Biochemist: The target is the DUF2188 domain-containing protein from Azospirillum sp. TSO22-1.
Target sequence: MRPVGLPGGDKDGSLRTELAFFVVERSGGWLVRADGFVYGPYASFILALHGAVHEAQAAGDCGFASLVLVQSSGGQPYEAAWTYGRDPYPFADAP
Starting nanobody, numbered sequentially along the chain: EVQLQESGGGLVQAGGSLRLSCAASGSISNVFYAGWYRQAPGKQREVVAVILSSGFKFYVDSVKGRFTISRDNAKNTVYLQMNSLKPEDTAVYYCNVHRNTPSPYSEWGKGTLVTVSS

The two are predicted to dock like this:
């Protein structure tokens, strides 16, 4: 994660840089992509979702406005599955 | 502690429909995901459909367009509507829910048998 990433806000610095984690299906597997980084491969949608939320939580704790985006198949719109600060971290393991 | 009970399985001819229900003994409004899985004899349990707390629905390719997952929080129940059933859909179907807050919970039911005859 980048240690610096203040958003373009110029008043009080309360804005955070957005960092989106995309759960993506590729031939025979699943990946998570964020700002040029790639995580995986994962054997299933659920495993990729777990990985994406884990990384998004860690990024949020470091100061990003992080979220996880999913799609039902290639070419479909992405939808927010989880947003740092709005949704509780849902797994037993802390990031 | 939440317990899960699947129902709605049975014997059906190919092309037929069944609706599975997964009744939870407590609230499911705070789970991150709920899902249906199936296990055919001699095979590993596989994911069939998942519904996230956001309302997003995921299906494996083999059931897309035929199965619909849904949730009724007022009844604490997760459903799987199965249409256009095929013999290869024959399996024991299991429901699972997952959350970590306010306390960790991940539970499986005992399963409900679906048999699709040609």
């Amino acid at each position: 994660m980048r240690p610096v990433g203040l958003p373009g806000g110029d008043k009080d610095g309360s804005l955070r840089t957005e960092l989106a984690f995309f759960v993506v299906e590729r031939s025979g597997g699943w990946l998570v992509r964020a700002d040029g980084f790639v995580y995986g491969p994962y054997a299933s949608f659920i495993l990729a979702l777990h990985g994406a939320v884990h990384e998004a939580q860690a990024a949020g704790d470091c100061g990003f406005a992080s979220l996880v985006l999913v799609q039902s198949s290639g070419g479909q719109p992405y939808e927010a599955a989880w947003t740092y600060g709005r949704d509780p971290y849902p797994f037993a393991d802390a990031p | 502690e939440v317990q899960l009970q699947e129902s709605g399985g049975g014997l059906v001819q190919a092309g037929g429909s069944l609706r599975l229900s997964c009744a939870a003994s407590g609230s499911i409004s705070n789970v991150f995901y709920a899902g249906w899985y199936r296990q055919a004899p001699g095979k590993q349990r596989e994911v069939v459909a998942v519904i996230l707390s956001s309302g997003f629905k995921f299906y494996v390719d083999s059931v897309k367009g035929r199965f619909t997952i849904s949730r009724d929080n007022a009844k604490n129940t997760v459903y799987l509507q199965m249409n256009s059933l095929k013999p290869e859909d024959t399996a024991v179907y299991y429901c699972n829910v997952h959350r970590n807050t306010p306390s960790p919970y991940s539970e499986w039911g005992k399963g409900t048998l679906v048999t699709v005859s040609s």
Nothing here has been measured: the structures and every statement about binding are computed predictions. The first candidate carries Y33S in CDR1 and N100H in CDR3. What do the old residues touch?

Structural biologist: In the parent, Tyr33 packs on the target's Ile46 and hydrogen-bonds to its His50, both on a helix. Asn100 sits against the target's Pro90 and Phe91, with hydrogen bonds to the backbone of both. The pair is predicted to impair binding, so the parent stays. The model gives no trustworthy placement for either new side chain. Ser33 is probably too small to replace the tyrosine's ring, but the share due to His100 is unknown.

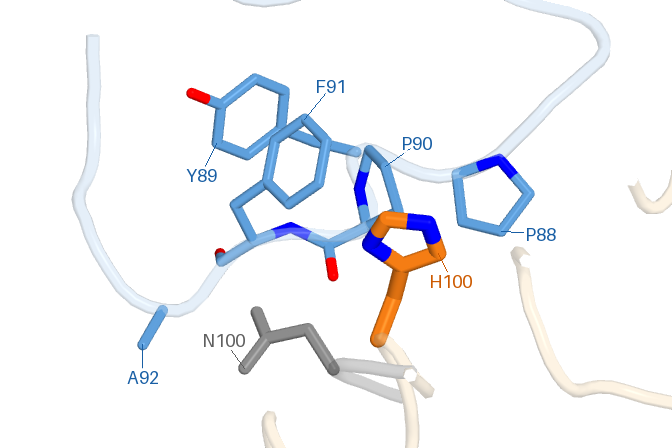
N100H near the target's Pro88, Tyr89, Pro90, Phe91 and Ala92, with the old side chain gray, the new one orange and the target blue, the variant laid onto the earlier design's pose. Dashes in these pictures mark polar contacts in a single prediction; the discussion ignores those that don't recur across predictions.

Biochemist: Next, on the same parent, V50P in CDR2 with N100R in CDR3.

Structural biologist: Val50 packs on the target's Ile46, and Asn100 makes the Pro90 and Phe91 contacts just described. This candidate underperforms the parent in silico by a wide margin, and the parent is kept. Neither new residue can be placed reliably. One plausible reason is that Arg100 brings a bulky charge to a largely nonpolar patch, though Pro50 may be just as much to blame.

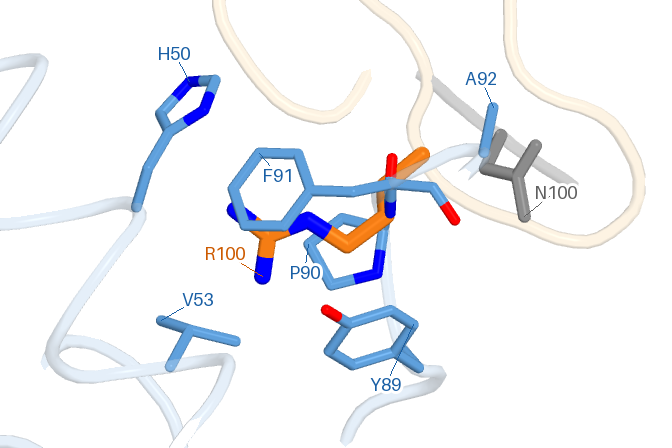
N100R near the target's His50, Val53, Tyr89, Pro90, Phe91 and Ala92, the variant laid onto the earlier design's pose.

Biochemist: Now F32L in CDR1 together with F58N in CDR2.

Structural biologist: Phe32 is surrounded by the target's Leu49, Val53, Trp82, Pro90 and Phe91. Phe58 packs on the target's Trp30 and Phe45. Together the replacements are predicted to diminish binding greatly, leaving the parent unchanged. No dependable new contacts emerge. Both edits remove an aromatic ring from a greasy site, which likely hurts, but the two effects can't be separated.

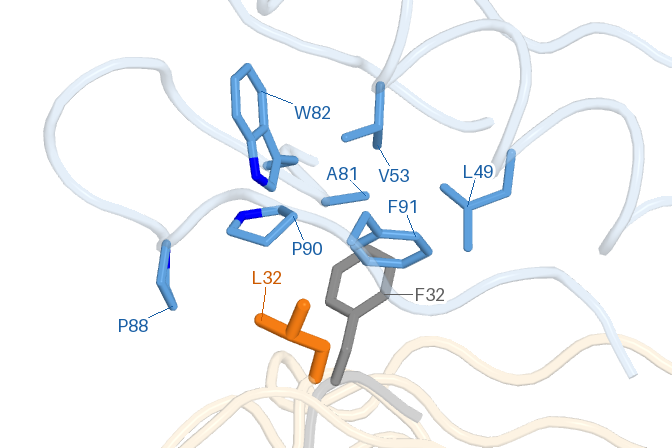
F32L near the target's Leu49, Val53, Ala81, Trp82, Pro88, Pro90 and Phe91.

Biochemist: Then a single replacement, F32Y. It keeps the ring and adds a hydroxyl.

Structural biologist: The old residue is the same Phe32, with the same five nonpolar neighbors on the target. F32Y alone is predicted to impair binding severely, so Phe32 stays in the parent. The model can't settle where Tyr32 goes. With no second edit to share the blame, the likely culprit is the polar hydroxyl in a hydrophobic pocket.

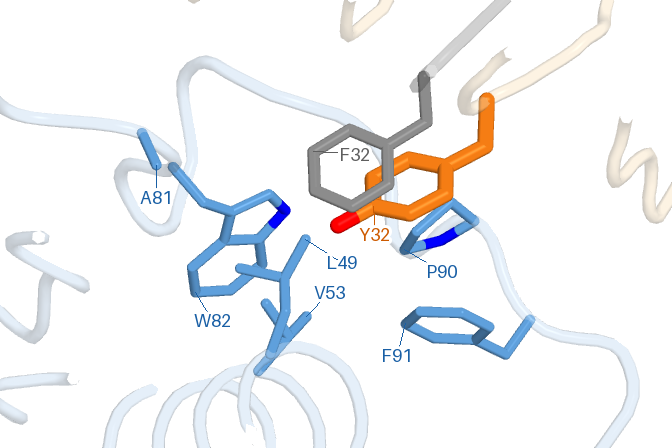
F32Y near the target's Leu49, Val53, Ala81, Trp82, Pro90 and Phe91.

Biochemist: Y33F does the opposite, removing a hydroxyl. It comes with P102E in CDR3.

Structural biologist: Tyr33 packs on the target's Ile46 and hydrogen-bonds to His50; Pro102 has no steady contact with the target. The candidate falls far below the parent in silico and isn't carried forward. Its new contacts are too uncertain to read. Phe33 can't make the tyrosine's side-chain hydrogen bond, which may explain the drop, although Glu102 also adds a charge.

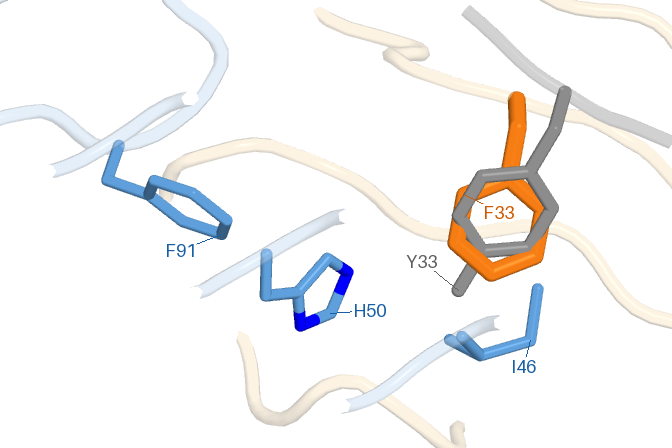
Y33F near the target's Ile46, His50 and Phe91.

Biochemist: What about Y33R with L52F, in CDR1 and CDR2?

Structural biologist: Tyr33 has the contacts just given, and Leu52 packs on the target's Leu49. Binding is predicted to be much weaker, and the parent holds. Neither Arg33 nor Phe52 gets a reliable position. Arginine's charge suits a site beside Ile46 poorly, which is a reasonable guess at the cause; the effect of Phe52 alone remains open.

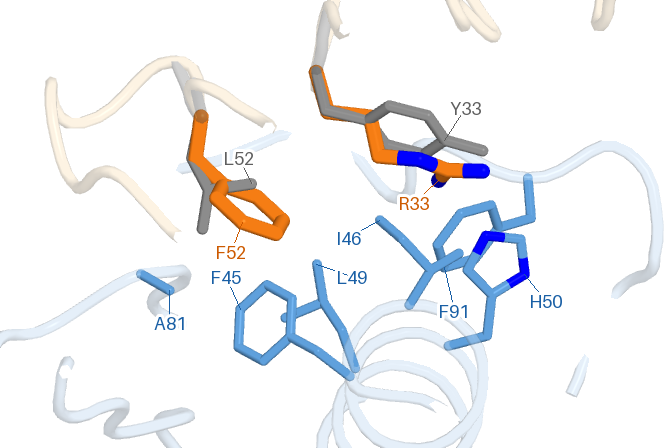
Y33R and L52F near the target's Phe45, Ile46, Leu49, His50, Ala81 and Phe91, the variant laid onto the earlier design's pose.

Biochemist: Another single replacement: N100Y in CDR3.

Structural biologist: Asn100 has its hydrogen bonds to the backbone of the target's Pro90 and Phe91, and packs on both residues. N100Y is predicted to boost binding by a large margin, and it becomes the new parent. Tyr100 gives up those hydrogen bonds and instead packs on the target's Asp87, Pro88 and Pro90. A broad aromatic ring probably suits this proline-rich loop better than a small amide does.

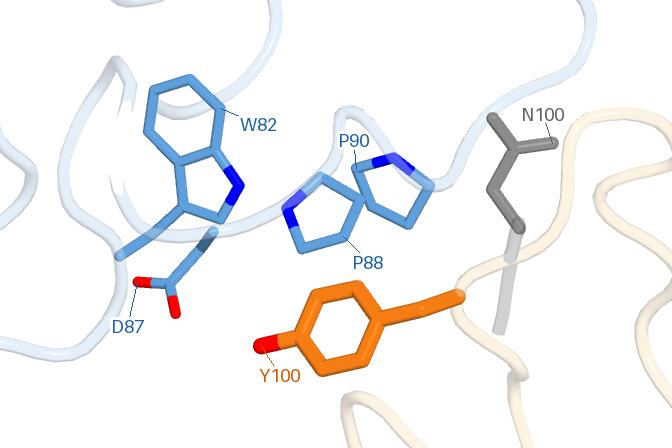
N100Y near the target's Trp82, Asp87, Pro88 and Pro90, the old binder laid onto the new pose.

Biochemist: On that new parent, Y33L and L52G.

Structural biologist: Tyr33 now packs on both Ile46 and His50 of the target and keeps its hydrogen bond to His50. Leu52 packs on the target's Ala81. The double replacement outperforms nothing: it is predicted to be far worse than the parent, which stays. The whole pose shifts. Leu33 packs on Leu49 instead, and Gly52 has no steady contact. Losing the hydrogen bond at 33 and the side chain at 52 both fit the result.

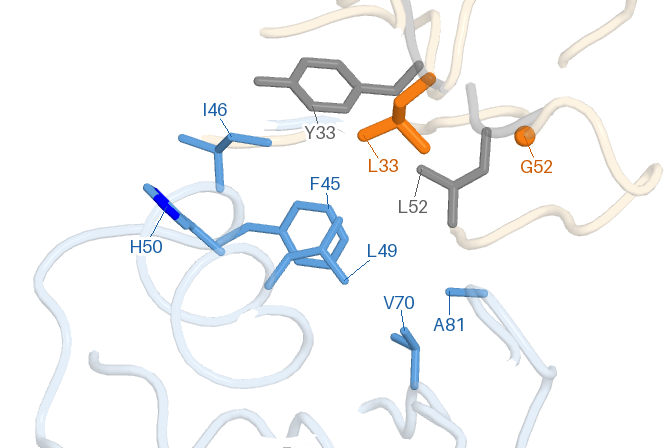
Y33L and L52G near the target's Phe45, Ile46, Leu49, His50, Val70 and Ala81.

Biochemist: Two CDR3 replacements next, R99F and P104G.

Structural biologist: Both old residues sit at the edge: Arg99 only grazes the target's Pro90, and Pro104 only grazes Ala92. The pair is predicted to improve binding, clearly though not dramatically, and becomes the parent. Phe99 still just brushes Pro90, while Gly104 lightly meets Pro90, Phe91 and Ala92. The binder's His98 even loses its packing on Pro90. These contacts don't explain the gain, and neither edit can claim it.

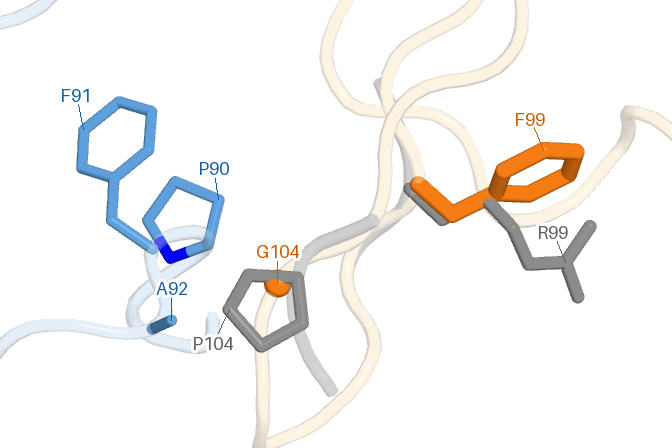
R99F and P104G near the target's Pro90, Phe91 and Ala92.

Biochemist: On this parent, Y33F again, now with S103G in CDR3.

Structural biologist: Tyr33 still packs on the target's Ile46 and His50 and hydrogen-bonds to His50; Ser103 makes only light contact with Phe91 and Ala92. The candidate is predicted to bind far more weakly, so it is dropped. Phe33 packs on Ile46 and Phe91 but loses the hydrogen bond. Gly103 gains a backbone-to-backbone one with Ala92, and the binder's His98 packs on Pro90. Those gains evidently don't compensate in the prediction, and the lost His50 bond is the likeliest reason.

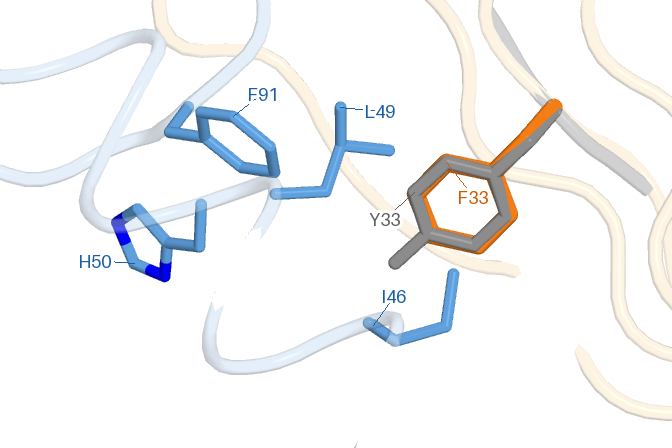
Y33F near the target's Ile46, Leu49, His50 and Phe91.

Biochemist: F32W offers a bigger ring in CDR1. It is paired with Y100V in CDR3.

Structural biologist: Phe32 fills its pocket of Leu49, Val53, Trp82, Pro90 and Phe91, and Tyr100 packs on the target's Pro88 and Pro90. In silico the pair underperforms badly, and the parent remains. Trp32 gains His50 but loses Trp82, while Val100 keeps only Pro90. Further off, the binder's Phe56 drops Phe45, Gln71 and Ser72. Tryptophan may be too large for the pocket and valine too small for the loop, but the blame can't be divided.

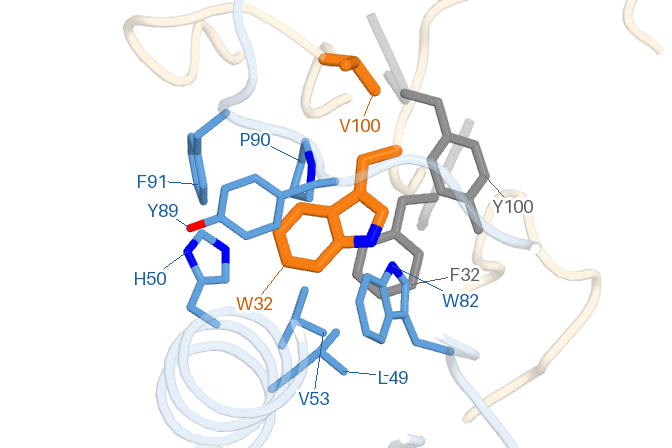
F32W and Y100V near the target's Leu49, His50, Val53, Trp82, Tyr89, Pro90 and Phe91.

Biochemist: F58I in CDR2 with Y100E in CDR3?

Structural biologist: Phe58 packs on the target's Trp30 and Phe45, Tyr100 on Pro88 and Pro90. The prediction is a heavy loss of binding, and the parent is retained. No new contact can be trusted. Glu100 would put a negative charge near the target's Asp87, a likely penalty; Ile58 also gives up an aromatic ring.

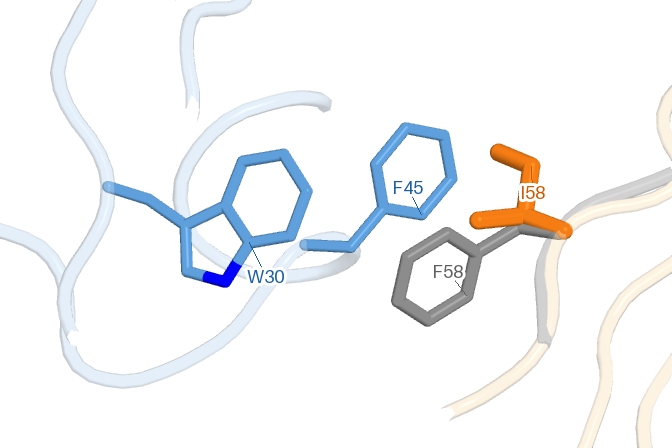
F58I near the target's Trp30 and Phe45, the variant laid onto the earlier design's pose.

Biochemist: Now Y33N in CDR1 and F56Y in CDR2.

Structural biologist: Tyr33 has its Ile46 and His50 contacts. Phe56 packs on the target's Phe45, Val70, Gln71 and Ser72. This candidate is predicted to be much the weaker binder, and the parent stands. The model commits to no position for either residue. Asn33 is polar but lacks the ring that covers Ile46, a probable weakness; whether Tyr56 matters can't be told.

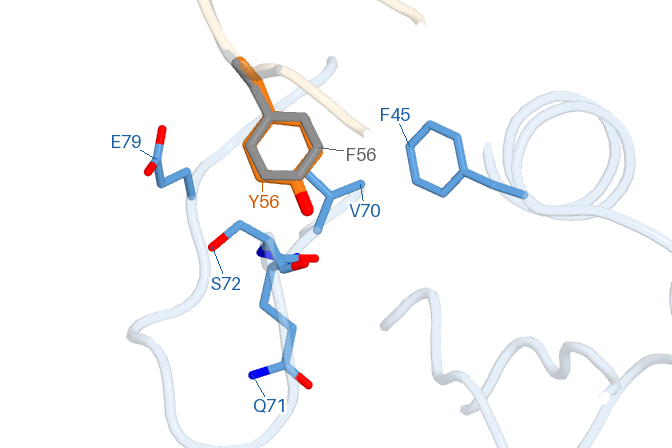
F56Y near the target's Phe45, Val70, Gln71, Ser72 and Glu79, the variant laid onto the earlier design's pose.

Biochemist: Two neighbors in CDR1 change at once: F32I and Y33F.

Structural biologist: Phe32 sits in its five-residue nonpolar pocket, and Tyr33 packs on Ile46 and His50 with the hydrogen bond to His50. Together the edits are predicted to impair binding drastically; the parent is unchanged. Their new contacts stay unresolved. Ile32 is greasy but not aromatic, and Phe33 lacks the hydroxyl, so either loss could contribute.

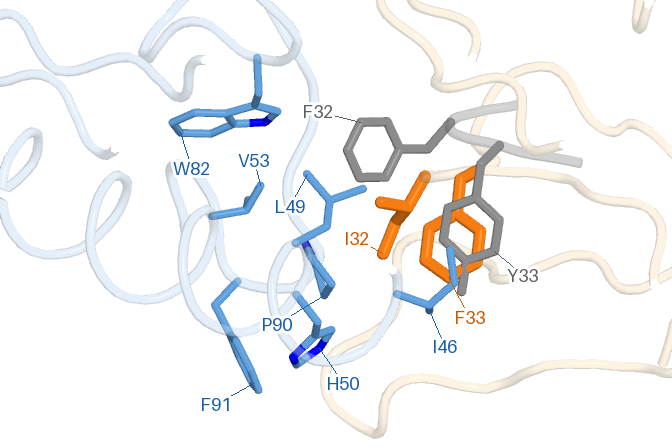
F32I and Y33F near the target's Ile46, Leu49, His50, Val53, Trp82, Pro90 and Phe91.

Biochemist: The same two positions, with F32E and Y33M.

Structural biologist: The old contacts are those just listed. The computed result is again far worse than the parent, which is kept, and again no reliable pose appears. A negative charge at 32 among Leu49, Val53 and Phe91 is an obvious suspect, though Met33 also loses the tyrosine's ring and hydroxyl.

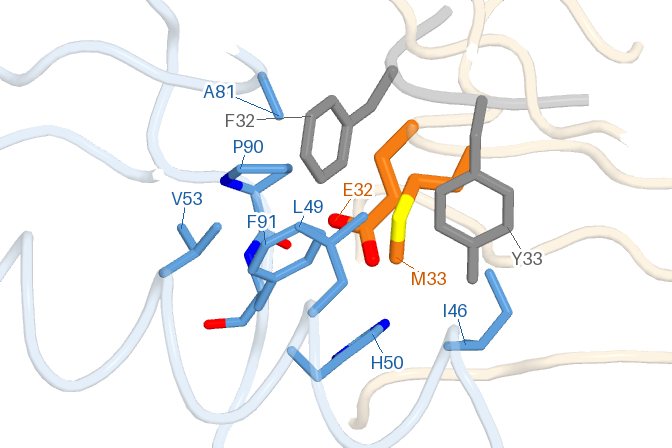
F32E and Y33M near the target's Ile46, Leu49, His50, Val53, Ala81, Pro90 and Phe91.

Biochemist: Then two tryptophans, F58W in CDR2 and F99W in CDR3.

Structural biologist: Phe58 packs on the target's Trp30 and Phe45; Phe99 merely skims Pro90. The candidate outperforms the parent in silico by a clear margin and replaces it. Trp58 holds the same two neighbors, and Trp99 still only skims Pro90. Elsewhere on the binder, Val50 gains Phe45, Tyr100 gains Asp87, and Phe56 trades Phe45 for Glu79. Extra aromatic surface at 58 may help, but Trp99 could share the credit.

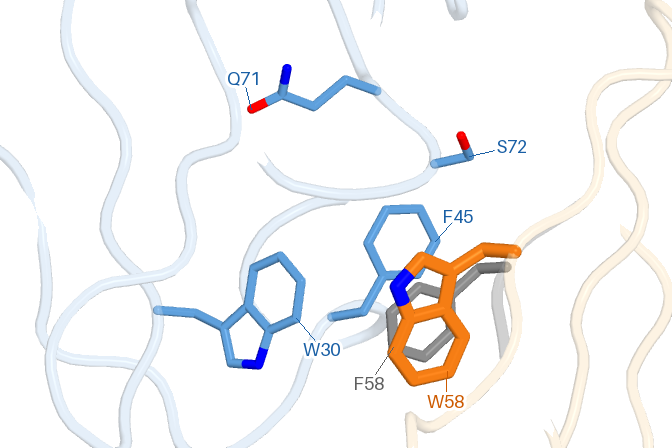
F58W near the target's Trp30, Phe45, Gln71 and Ser72.

Biochemist: And on that parent, Y33R with Y100R?

Structural biologist: Tyr33 packs on the target's Ile46 and His50 and hydrogen-bonds to His50, while Tyr100 packs on Asp87 and Pro88. Binding is predicted to collapse relative to the parent, which is kept. Neither arginine is placed with confidence. Arg100 could in principle attract Asp87, but any such attraction doesn't rescue the pair, perhaps because both aromatic rings are gone.

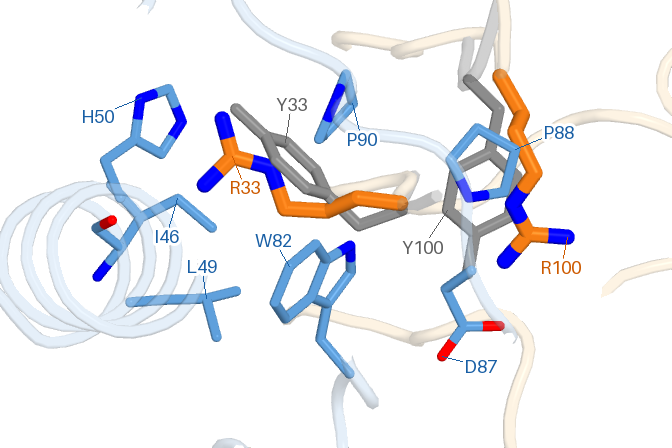
Y33R and Y100R near the target's Ile46, Leu49, His50, Trp82, Asp87, Pro88 and Pro90, the variant laid onto the earlier design's pose.

Biochemist: So which design finishes as the best?

Structural biologist: The parent from the two-tryptophan candidate. It carries F58W, R99W, N100Y and P104G relative to the start, and is predicted to bind far better than the start.
Final design: EVQLQESGGGLVQAGGSLRLSCAASGSISNVFYAGWYRQAPGKQREVVAVILSSGFKWYVDSVKGRFTISRDNAKNTVYLQMNSLKPEDTAVYYCNVHWYTPSGYSEWGKGTLVTVSS

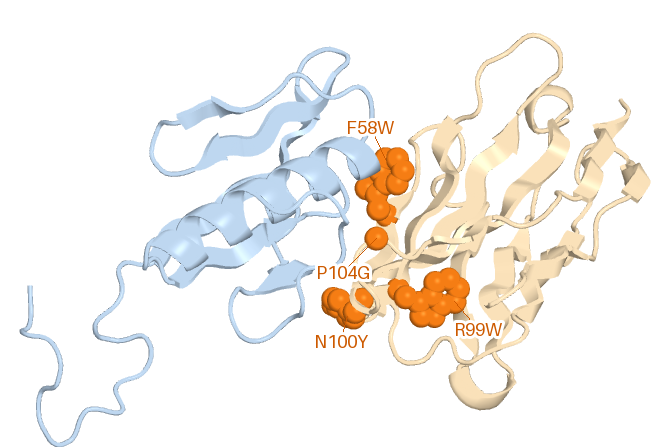
The whole final complex, with the target pale blue, the binder pale orange and the side chains that differ from the start shown as orange spheres.

Biochemist: What does this target want from a binder?

Structural biologist: The predictions favor aromatic side chains at a few key positions. At 32, keep phenylalanine for the pocket of Leu49, Val53, Trp82, Pro90 and Phe91: tyrosine fails there on its own, and leucine, isoleucine, tryptophan and glutamate all fail in pairs. At 33, keep tyrosine, which offers both a ring for Ile46 and a hydrogen bond to His50. Every substitute tried lacks at least one of these, though each came with another edit.

At 100, tyrosine against the Asp87 to Pro90 loop has the clearest support, because it was tested alone. Avoid arginine, glutamate and valine there, with the caution that their failures were all in pairs. At 58, a large aromatic facing Trp30 and Phe45 looks best, and tryptophan is promising but not isolated. The gains involving 99 and 104 are likewise shared, and contacts don't account for them.

Biochemist: And the rest of the surface?

Structural biologist: Phe56, Val50 and Leu52 add nonpolar packing, and nothing tried in their place helped, always alongside another edit. Lys64 and His98 were never changed; their side chains hydrogen-bond to the backbone of the target's Ser72 and Pro90, so they are sensible to keep. Asp61 lies close to the target's Glu25, a pairing of like charges that remains untested. In general, the predictions advise against placing charge or extra polarity in the pocket around Phe32, or giving up the hydroxyl of Tyr33.